# A nanobody against a helix and a strand edge

How does a protein grip a surface that is part greasy helix and part exposed strand? The helix offers nonpolar side chains to cover, while the strand offers backbone groups that need well-aligned hydrogen-bond partners. This is the problem posed by a site on UPF0102 protein E6K72_04735, from unclassified Candidatus Eisenbacteria. Every structure and change in binding described here comes from computation, not measurement.

Target sequence: MLPSASAGPAPSKGTLMGTGNVRGARGESLAAAWLELAGCAVIGRNVRLGGVEVDLLAREGETRVVVEVKLRGRSDYGGAALAVDHAKRGRLVRAAHALEQSGVPAVRIDVIAIETEADGLTLRHYRNAVTE

Starting nanobody: EVQLVESGGGLVQPGGSLRLSCAASGFTFSSYEMSWVRQAPGKGLEWIGRINTGGSTNYNPSLQSLVTISRDNSKNTLYLQMNSLRAEDTATYYCARIYFGPPPTFYWGQGTTVTVSS

Folding the sequences together gives this model.
Amino acid sequence: MLPSASAGPAPSKGTLMGTGNVRGARGESLAAAWLELAGCAVIGRNVRLGGVEVDLLAREGETRVVVEVKLRGRSDYGGAALAVDHAKRGRLVRAAHALEQSGVPAVRIDVIAIETEADGLTLRHYRNAVTE
Amino acid sequence: EVQLVESGGGLVQPGGSLRLSCAASGFTFSSYEMSWVRQAPGKGLEWIGRINTGGSTNYNPSLQSLVTISRDNSKNTLYLQMNSLRAEDTATYYCARIYFGPPPTFYWGQGTTVTVSS
């Protein structure tokens, strides 16, 4: 049984921001499609929250998910895909705080890392990857 | 080496039906959830649906009446049946492998193109 069996809105048709093929597509388009496949609703792209532009805003149940998308050109990233520099971390936390201040009961920050491969693309979704 | 190779695309008339196939190799196919996504010319990516290891499906609600996803684990093959095709179904169709473990991971192939034209 899927966790997304709640009475909330059904996943949308995966409204995507850009044009181009999936291999050359902007990472945000692939990340948005993944989130909808995984049962999240993508409710915003390039959204300004608390003076910060976030890549994607999604909803999973009652949780709002601020999503940072990282596009990689090589697979030798060494598992440090979650590394977000100090300034970027601060901006993402500010965006999350803005949502909390607007009355959203639960907010988290996820990172989606997308790596090109010889024969395809690999997306990895790191839930709750940025905290204070 | 993981490979996903889509086939079965081509030119089809409106109202027609088409069955796409995705041949999987380099991994234990029966252990993974699989998915189809598509991208129409000039448009963004649209997910179609997914199928778990036991054959249960979950579809994009806007496409649910038009498509059927199935799998044959003995042939390592994923299928997409499309019926009553219309011009708006013209797109490149990709199959994808889903892993829901930590971290959740999505791998996808090179795609096959379907053109619906009268």

Numbering runs sequentially along each chain, not by an antibody scheme. Substitutions are always in the binder, and each round is compared with the reference, the best design so far.

## Along the strand edge

At the start, binder Pro104, Phe106 and Trp108 form backbone hydrogen bonds with target His125, Leu123 and Leu121, respectively.

Q: Binder Asn58, in CDR2, has no steady contact, while Tyr107, in CDR3, rests against target Glu117, Gly120 and Leu121. What does N58Y/Y107Q do?

A: Computed binding is about the same, and the reference stays. Tyr58 finds no lasting partner, and Gln107 meets target Thr122 in a shifted pose. The ring at 107 seems dispensable.

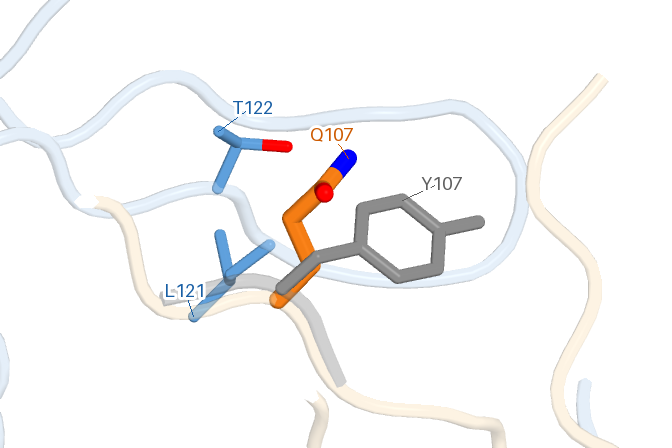
Y107Q near target Leu121 and Thr122, with the old binder laid onto the new pose, the old side chain gray, the new one orange and target residues blue. Dashes in these pictures mark polar contacts in a single prediction; the text counts only contacts that most of the models share.

Q: Binder Thr105, in CDR3, lies against target Arg124, and Asn58 is unengaged. What about N58M/T105S?

A: The pair is predicted to be harmless, but is not kept. Met58 stays unengaged and Ser105 still reaches target Arg124, suggesting that threonine's methyl group adds little.

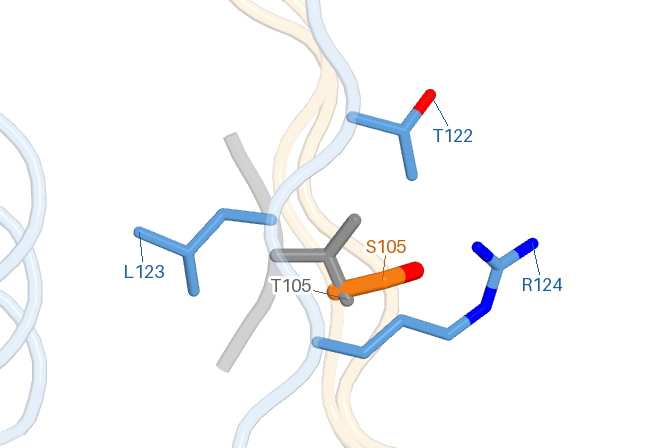
T105S beside target Thr122, Leu123 and Arg124.

Q: Binder Pro104, in CDR3, touches target Trp34 and His125, and Tyr107 touches target Glu117, Gly120 and Leu121. How does P104A/Y107L fare?

A: The modelled interaction gets stronger, and this becomes the reference. Ala104 keeps target Trp34 and the backbone bond to target His125, while Leu107 meets target Thr122. Removing proline's constraint may let the strands settle together, though neither substitution is tested alone.

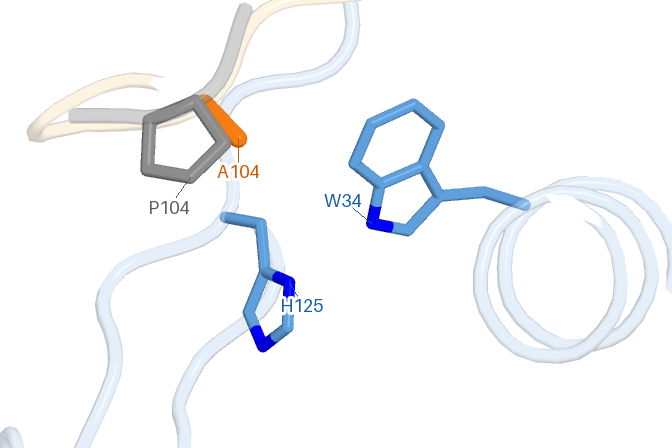
P104A with target Trp34 and His125, the old binder laid onto the new pose.

## Where CDR3 meets helix and strand

Q: Binder Tyr99 only grazes target Trp34, which Ala104 contacts while bonding to target His125. What follows from Y99W/A104I?

A: Predicted affinity is lower, so both are dropped. Trp99 has no steady contact. Ile104 touches target Trp34 and Leu123, and its backbone bond moves to that leucine. Altered strand pairing may be the cost, but either substitution could be responsible.

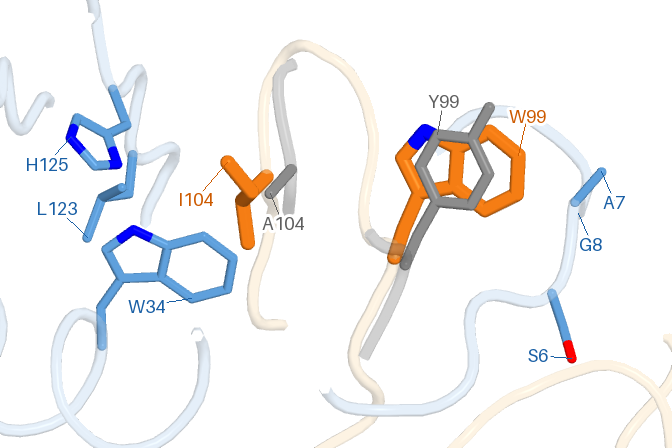
Y99W/A104I with target residues including Trp34, Leu123 and His125, the old binder laid onto the new pose.

Q: Binder Ile98 sits against target Trp34 and Leu37, and Phe106 against target Trp34 and Leu123. What does I98L/F106Y bring?

A: This variant is predicted to bind more weakly and is set aside. Both positions keep their partners, though binder Thr105 leaves target Arg124. Different branching or a hydroxyl in nonpolar surroundings might fit poorly, but the contacts do not settle it.

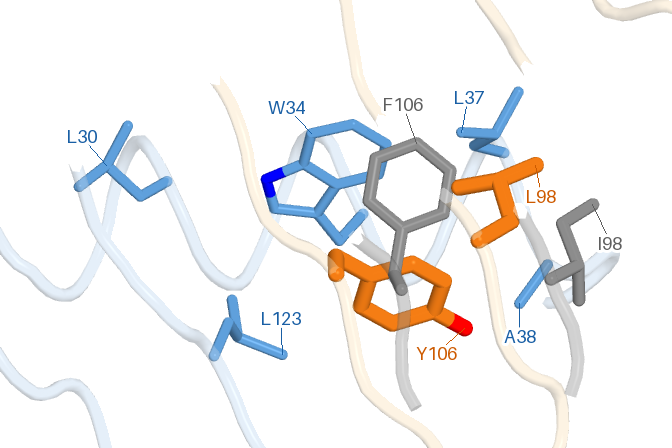
I98L/F106Y among target Leu30, Trp34, Leu37, Ala38 and Leu123.

Q: Binder Pro103 leans on target Arg124 and Tyr126, and Ala104 on target Trp34. What happens with P103N/A104Y?

A: Computed binding goes down sharply, and the reference stands. No reliable pose emerges, so new contacts cannot be read. The loop may need proline's rigidity at 103, although this pair cannot show that alone.

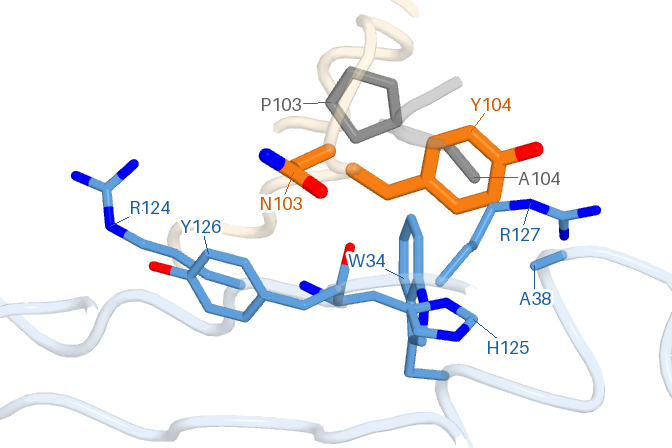
P103N/A104Y with target Trp34, Ala38 and Arg124 through Arg127.

Q: Binder Ile98 contacts target Trp34 and Leu37. How does I98E change things?

A: It is predicted to be harmful and is discarded. Glu98 only brushes those residues, probably because a carboxylate prefers water to a greasy patch. Binder Gln3 gains a hydrogen bond to target Asp119, but binder Leu45 loses one to target Ser29, and binder Thr105 leaves target Arg124.

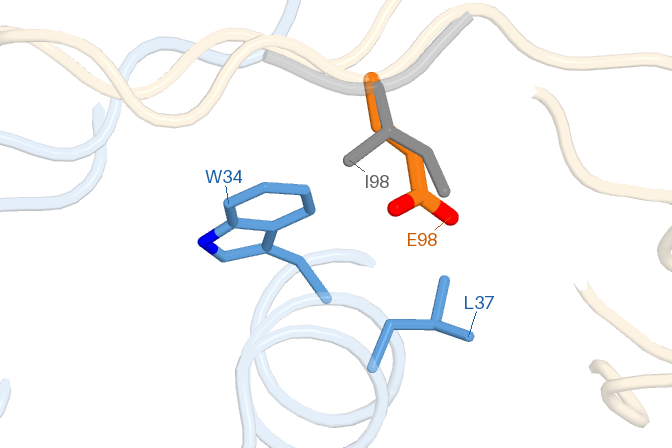
I98E near target Trp34 and Leu37, the old binder laid onto the new pose.

Q: What if P103H alone replaces the proline resting on target Arg124 and Tyr126?

A: The modelled interaction gets much weaker, so proline stays. The variant cannot be placed with confidence. Here position 103 is isolated, supporting the idea that proline's shape or backbone restraint matters.

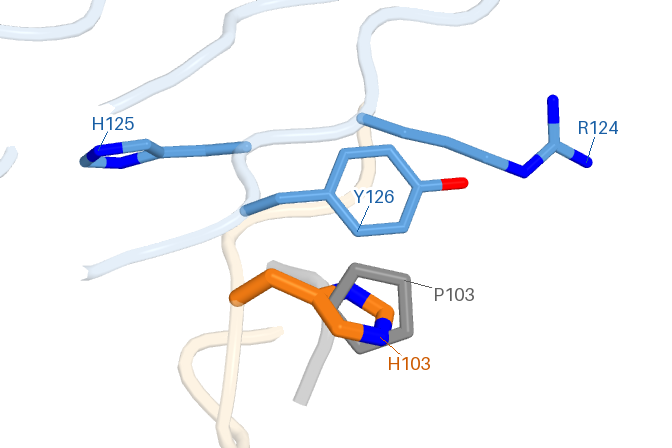
P103H beside target Arg124, His125 and Tyr126, the variant laid onto the earlier design's pose.

Q: Binder Pro103 and Thr105 share target Arg124, and the proline also meets target Tyr126. What comes of P103F/T105F?

A: Predicted affinity is lower, and neither is retained. The pose is again uncertain. Losing proline is a plausible cause, while the effect of Phe105 remains unknown.

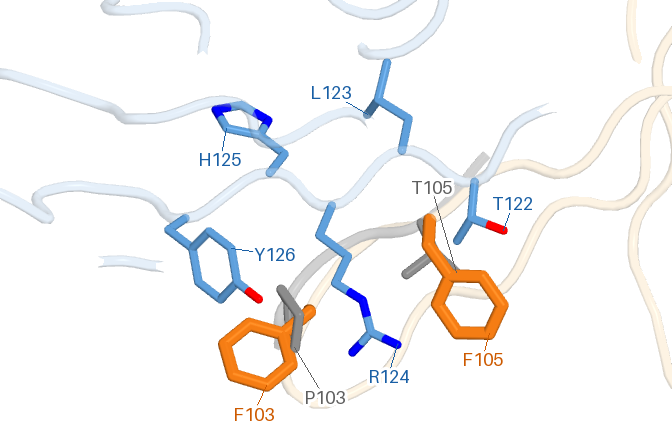
P103F/T105F along target Thr122 through Tyr126.

Q: Binder Tyr99 makes only glancing contact with target Trp34. What is the effect of Y99I?

A: Computed binding goes down, and tyrosine remains. Ile99 has no steady partner, and binder Thr105 loses target Arg124 as the pose moves. Direct contacts explain little, so perhaps tyrosine supports the loop's shape.

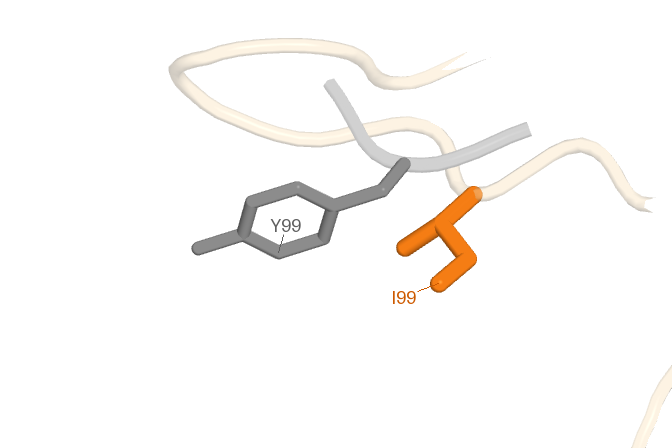
Y99I, with no target residue close enough to be drawn.

Q: Binder Phe100 covers target Trp34 and Ala38, and Ala104 touches the same tryptophan. Where does F100Y/A104Q lead?

A: Predicted affinity is essentially unchanged, as is the reference. Both new residues touch target Trp34, and Gln104 adds contact and a hydrogen bond with target His125. Lost contacts, from position 100 to target Ala38 and from 105 to target Arg124, may offset that gain.

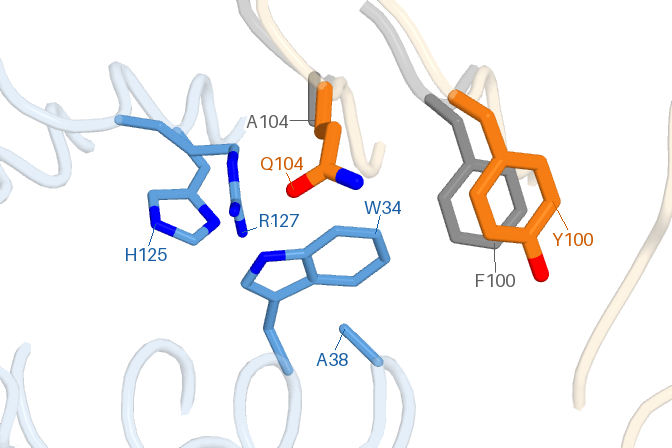
F100Y/A104Q with target Trp34, Ala38, His125 and Arg127.

## The seam between helix and strand

Q: Binder Ala104 and Phe106 both touch target Trp34, and the phenylalanine also meets target Leu123. What does A104Y/F106M do?

A: The design is predicted to bind more tightly and becomes the reference. Tyr104 spans target Trp34, His125 and Arg127, Met106 touches target Trp34 and Leu37, and both backbone bonds persist. Tyrosine's broad ring may help, though credit cannot be divided. Its acceptance here points to P103N as the likelier problem in the earlier pairing.

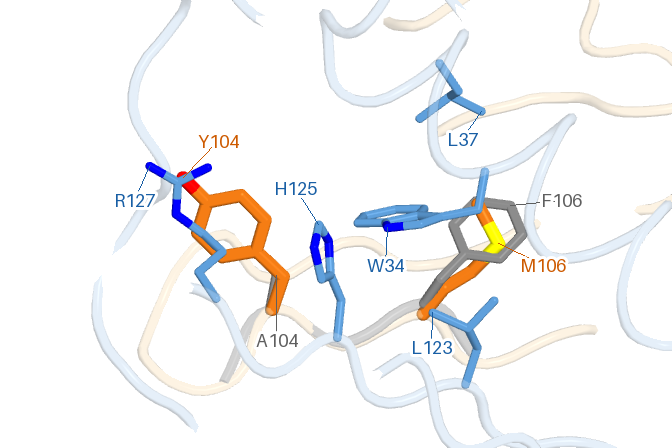
A104Y/F106M with target Trp34, Leu37, Leu123, His125 and Arg127, the old binder laid onto the new pose.

Q: Binder Met106 now lies against target Trp34 and Leu37. How does M106W fare?

A: Computed binding goes up greatly, making this the new reference. Trp106 contacts target Leu30, Ala33, Trp34, Leu37 and Leu123 and keeps its backbone bond. Its large, flat indole probably fills the nonpolar space between helix and strand, outweighing the contact that binder Phe100 loses with target Trp34.

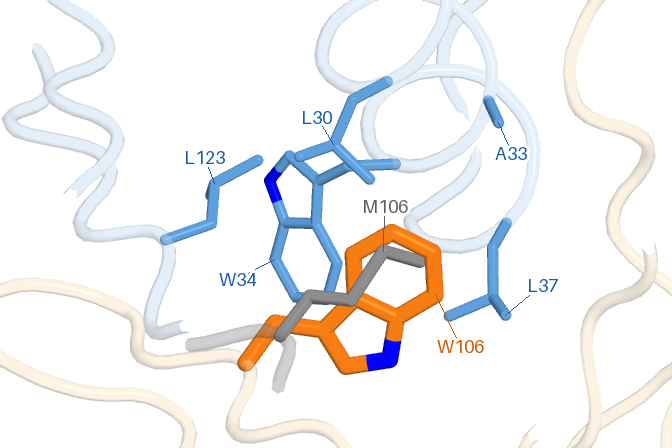
M106W among target Leu30, Ala33, Trp34, Leu37 and Leu123.

Q: Binder Tyr104 rests on target Trp34 and Arg127, while Trp106 bridges helix and strand. What results from Y104A/W106M?

A: Predicted affinity is far lower, and the pair is dropped. Ala104 loses target Arg127, and Met106 reaches only target Trp34 and Leu123, although binder Phe100 regains target Trp34. Given the previous round, removing the indole could explain much of the loss.

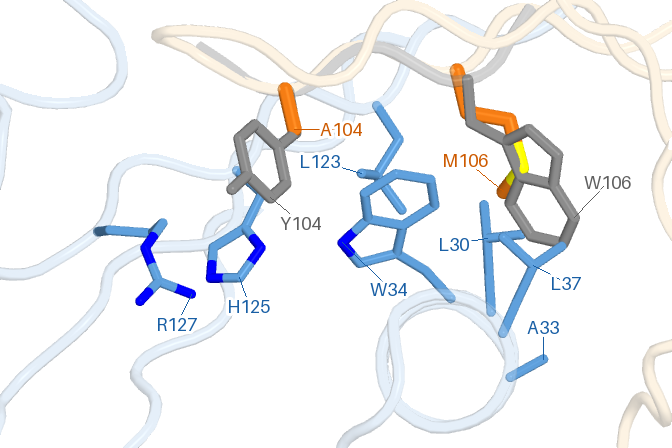
Y104A/W106M with target Leu30, Ala33, Trp34, Leu37, Leu123, His125 and Arg127.

Q: Binder Ile98 contacts target Trp34 and Leu37, while Leu107 now just skims target Leu121 and Thr122. What about I98T/L107I?

A: The modelled interaction gets weaker, so the reference holds. Thr98 loses target Leu37, even as Ile107 settles on target Thr122 and binder Phe100 gains target Trp34 and Ala38. A smaller, more polar residue at 98 may cover the helix less well, but Ile107 could contribute.

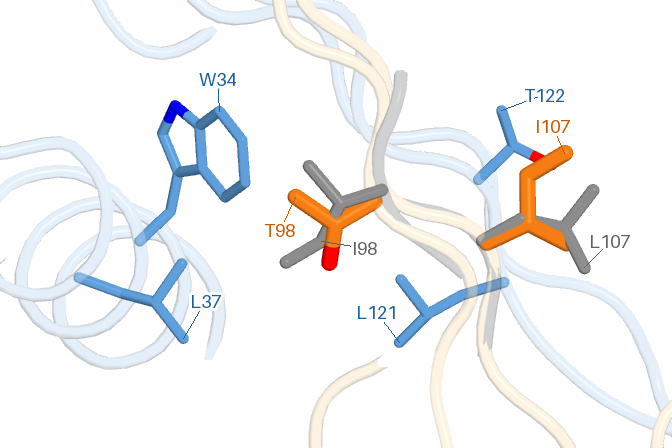
I98T/L107I with target Trp34, Leu37, Leu121 and Thr122, the old binder laid onto the new pose.

Q: Binder Trp106 touches target Leu30, Ala33, Trp34, Leu37 and Leu123. What happens with W106F?

A: The variant is predicted to bind far more weakly and is not kept. Phe106 retains the other partners but misses target Leu30 and Ala33. Reach, and not aromatic character alone, appears to matter.

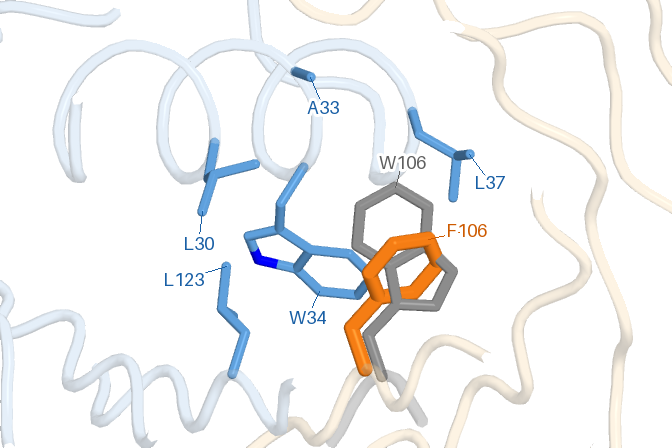
W106F among target Leu30, Ala33, Trp34, Leu37 and Leu123.

Q: Starting from the same tryptophan and its helix and strand partners, what does W106A do?

A: It is predicted to be very harmful, and tryptophan stays. Ala106 keeps only target Trp34 and the backbone bond to target Leu123, while binder Thr105 regains target Arg124. Strand pairing apparently cannot make up for the missing bulk.

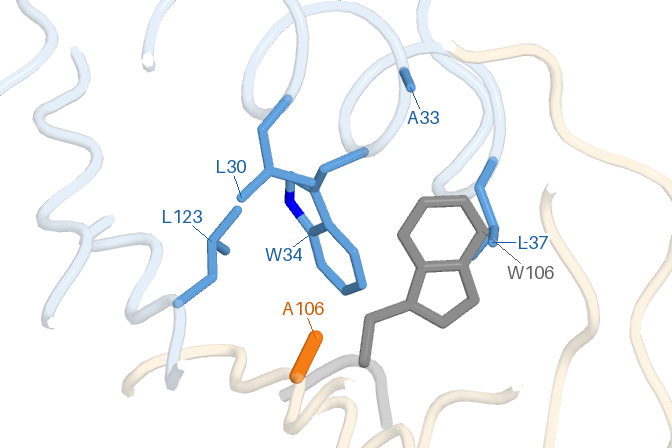
W106A among target Leu30, Ala33, Trp34, Leu37 and Leu123.

## The whole interface

The best design comes from the M106W round and carries P104Y/F106W/Y107L relative to the start. Its predicted affinity is far higher than the starting nanobody's, and its interface is modelled with confidence.

Final sequence: EVQLVESGGGLVQPGGSLRLSCAASGFTFSSYEMSWVRQAPGKGLEWIGRINTGGSTNYNPSLQSLVTISRDNSKNTLYLQMNSLRAEDTATYYCARIYFGPPYTWLWGQGTTVTVSS

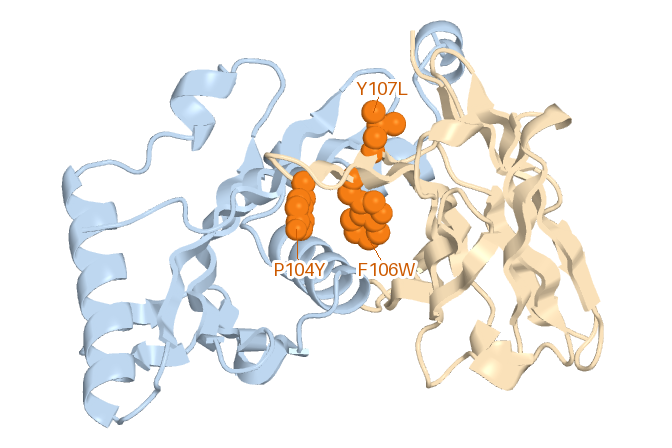
The final complex, with the target pale blue, the binder pale orange and side chains that differ from the start as orange spheres.

The predictions favor a binder that pairs with the target's strand through backbone bonds at 104, 106 and 108 while covering the neighbouring helix. The clearest preference is tryptophan at 106, reaching from target Leu123 to target Leu30 and Ala33. They also favor proline at 103, nonpolar isoleucine at 98 and, perhaps for loop shape, tyrosine at 99. Tyrosine at 104 and leucine at 107 fit, though their support comes only from paired substitutions. Binder framework residues Leu45, Trp47 and Trp108 add nonpolar contact but are never varied.

The predictions argue against shrinking 106, replacing Pro103, or placing charge, and probably polarity, at 98. Position 58, which never engages the target steadily, shows no sign of rewarding change.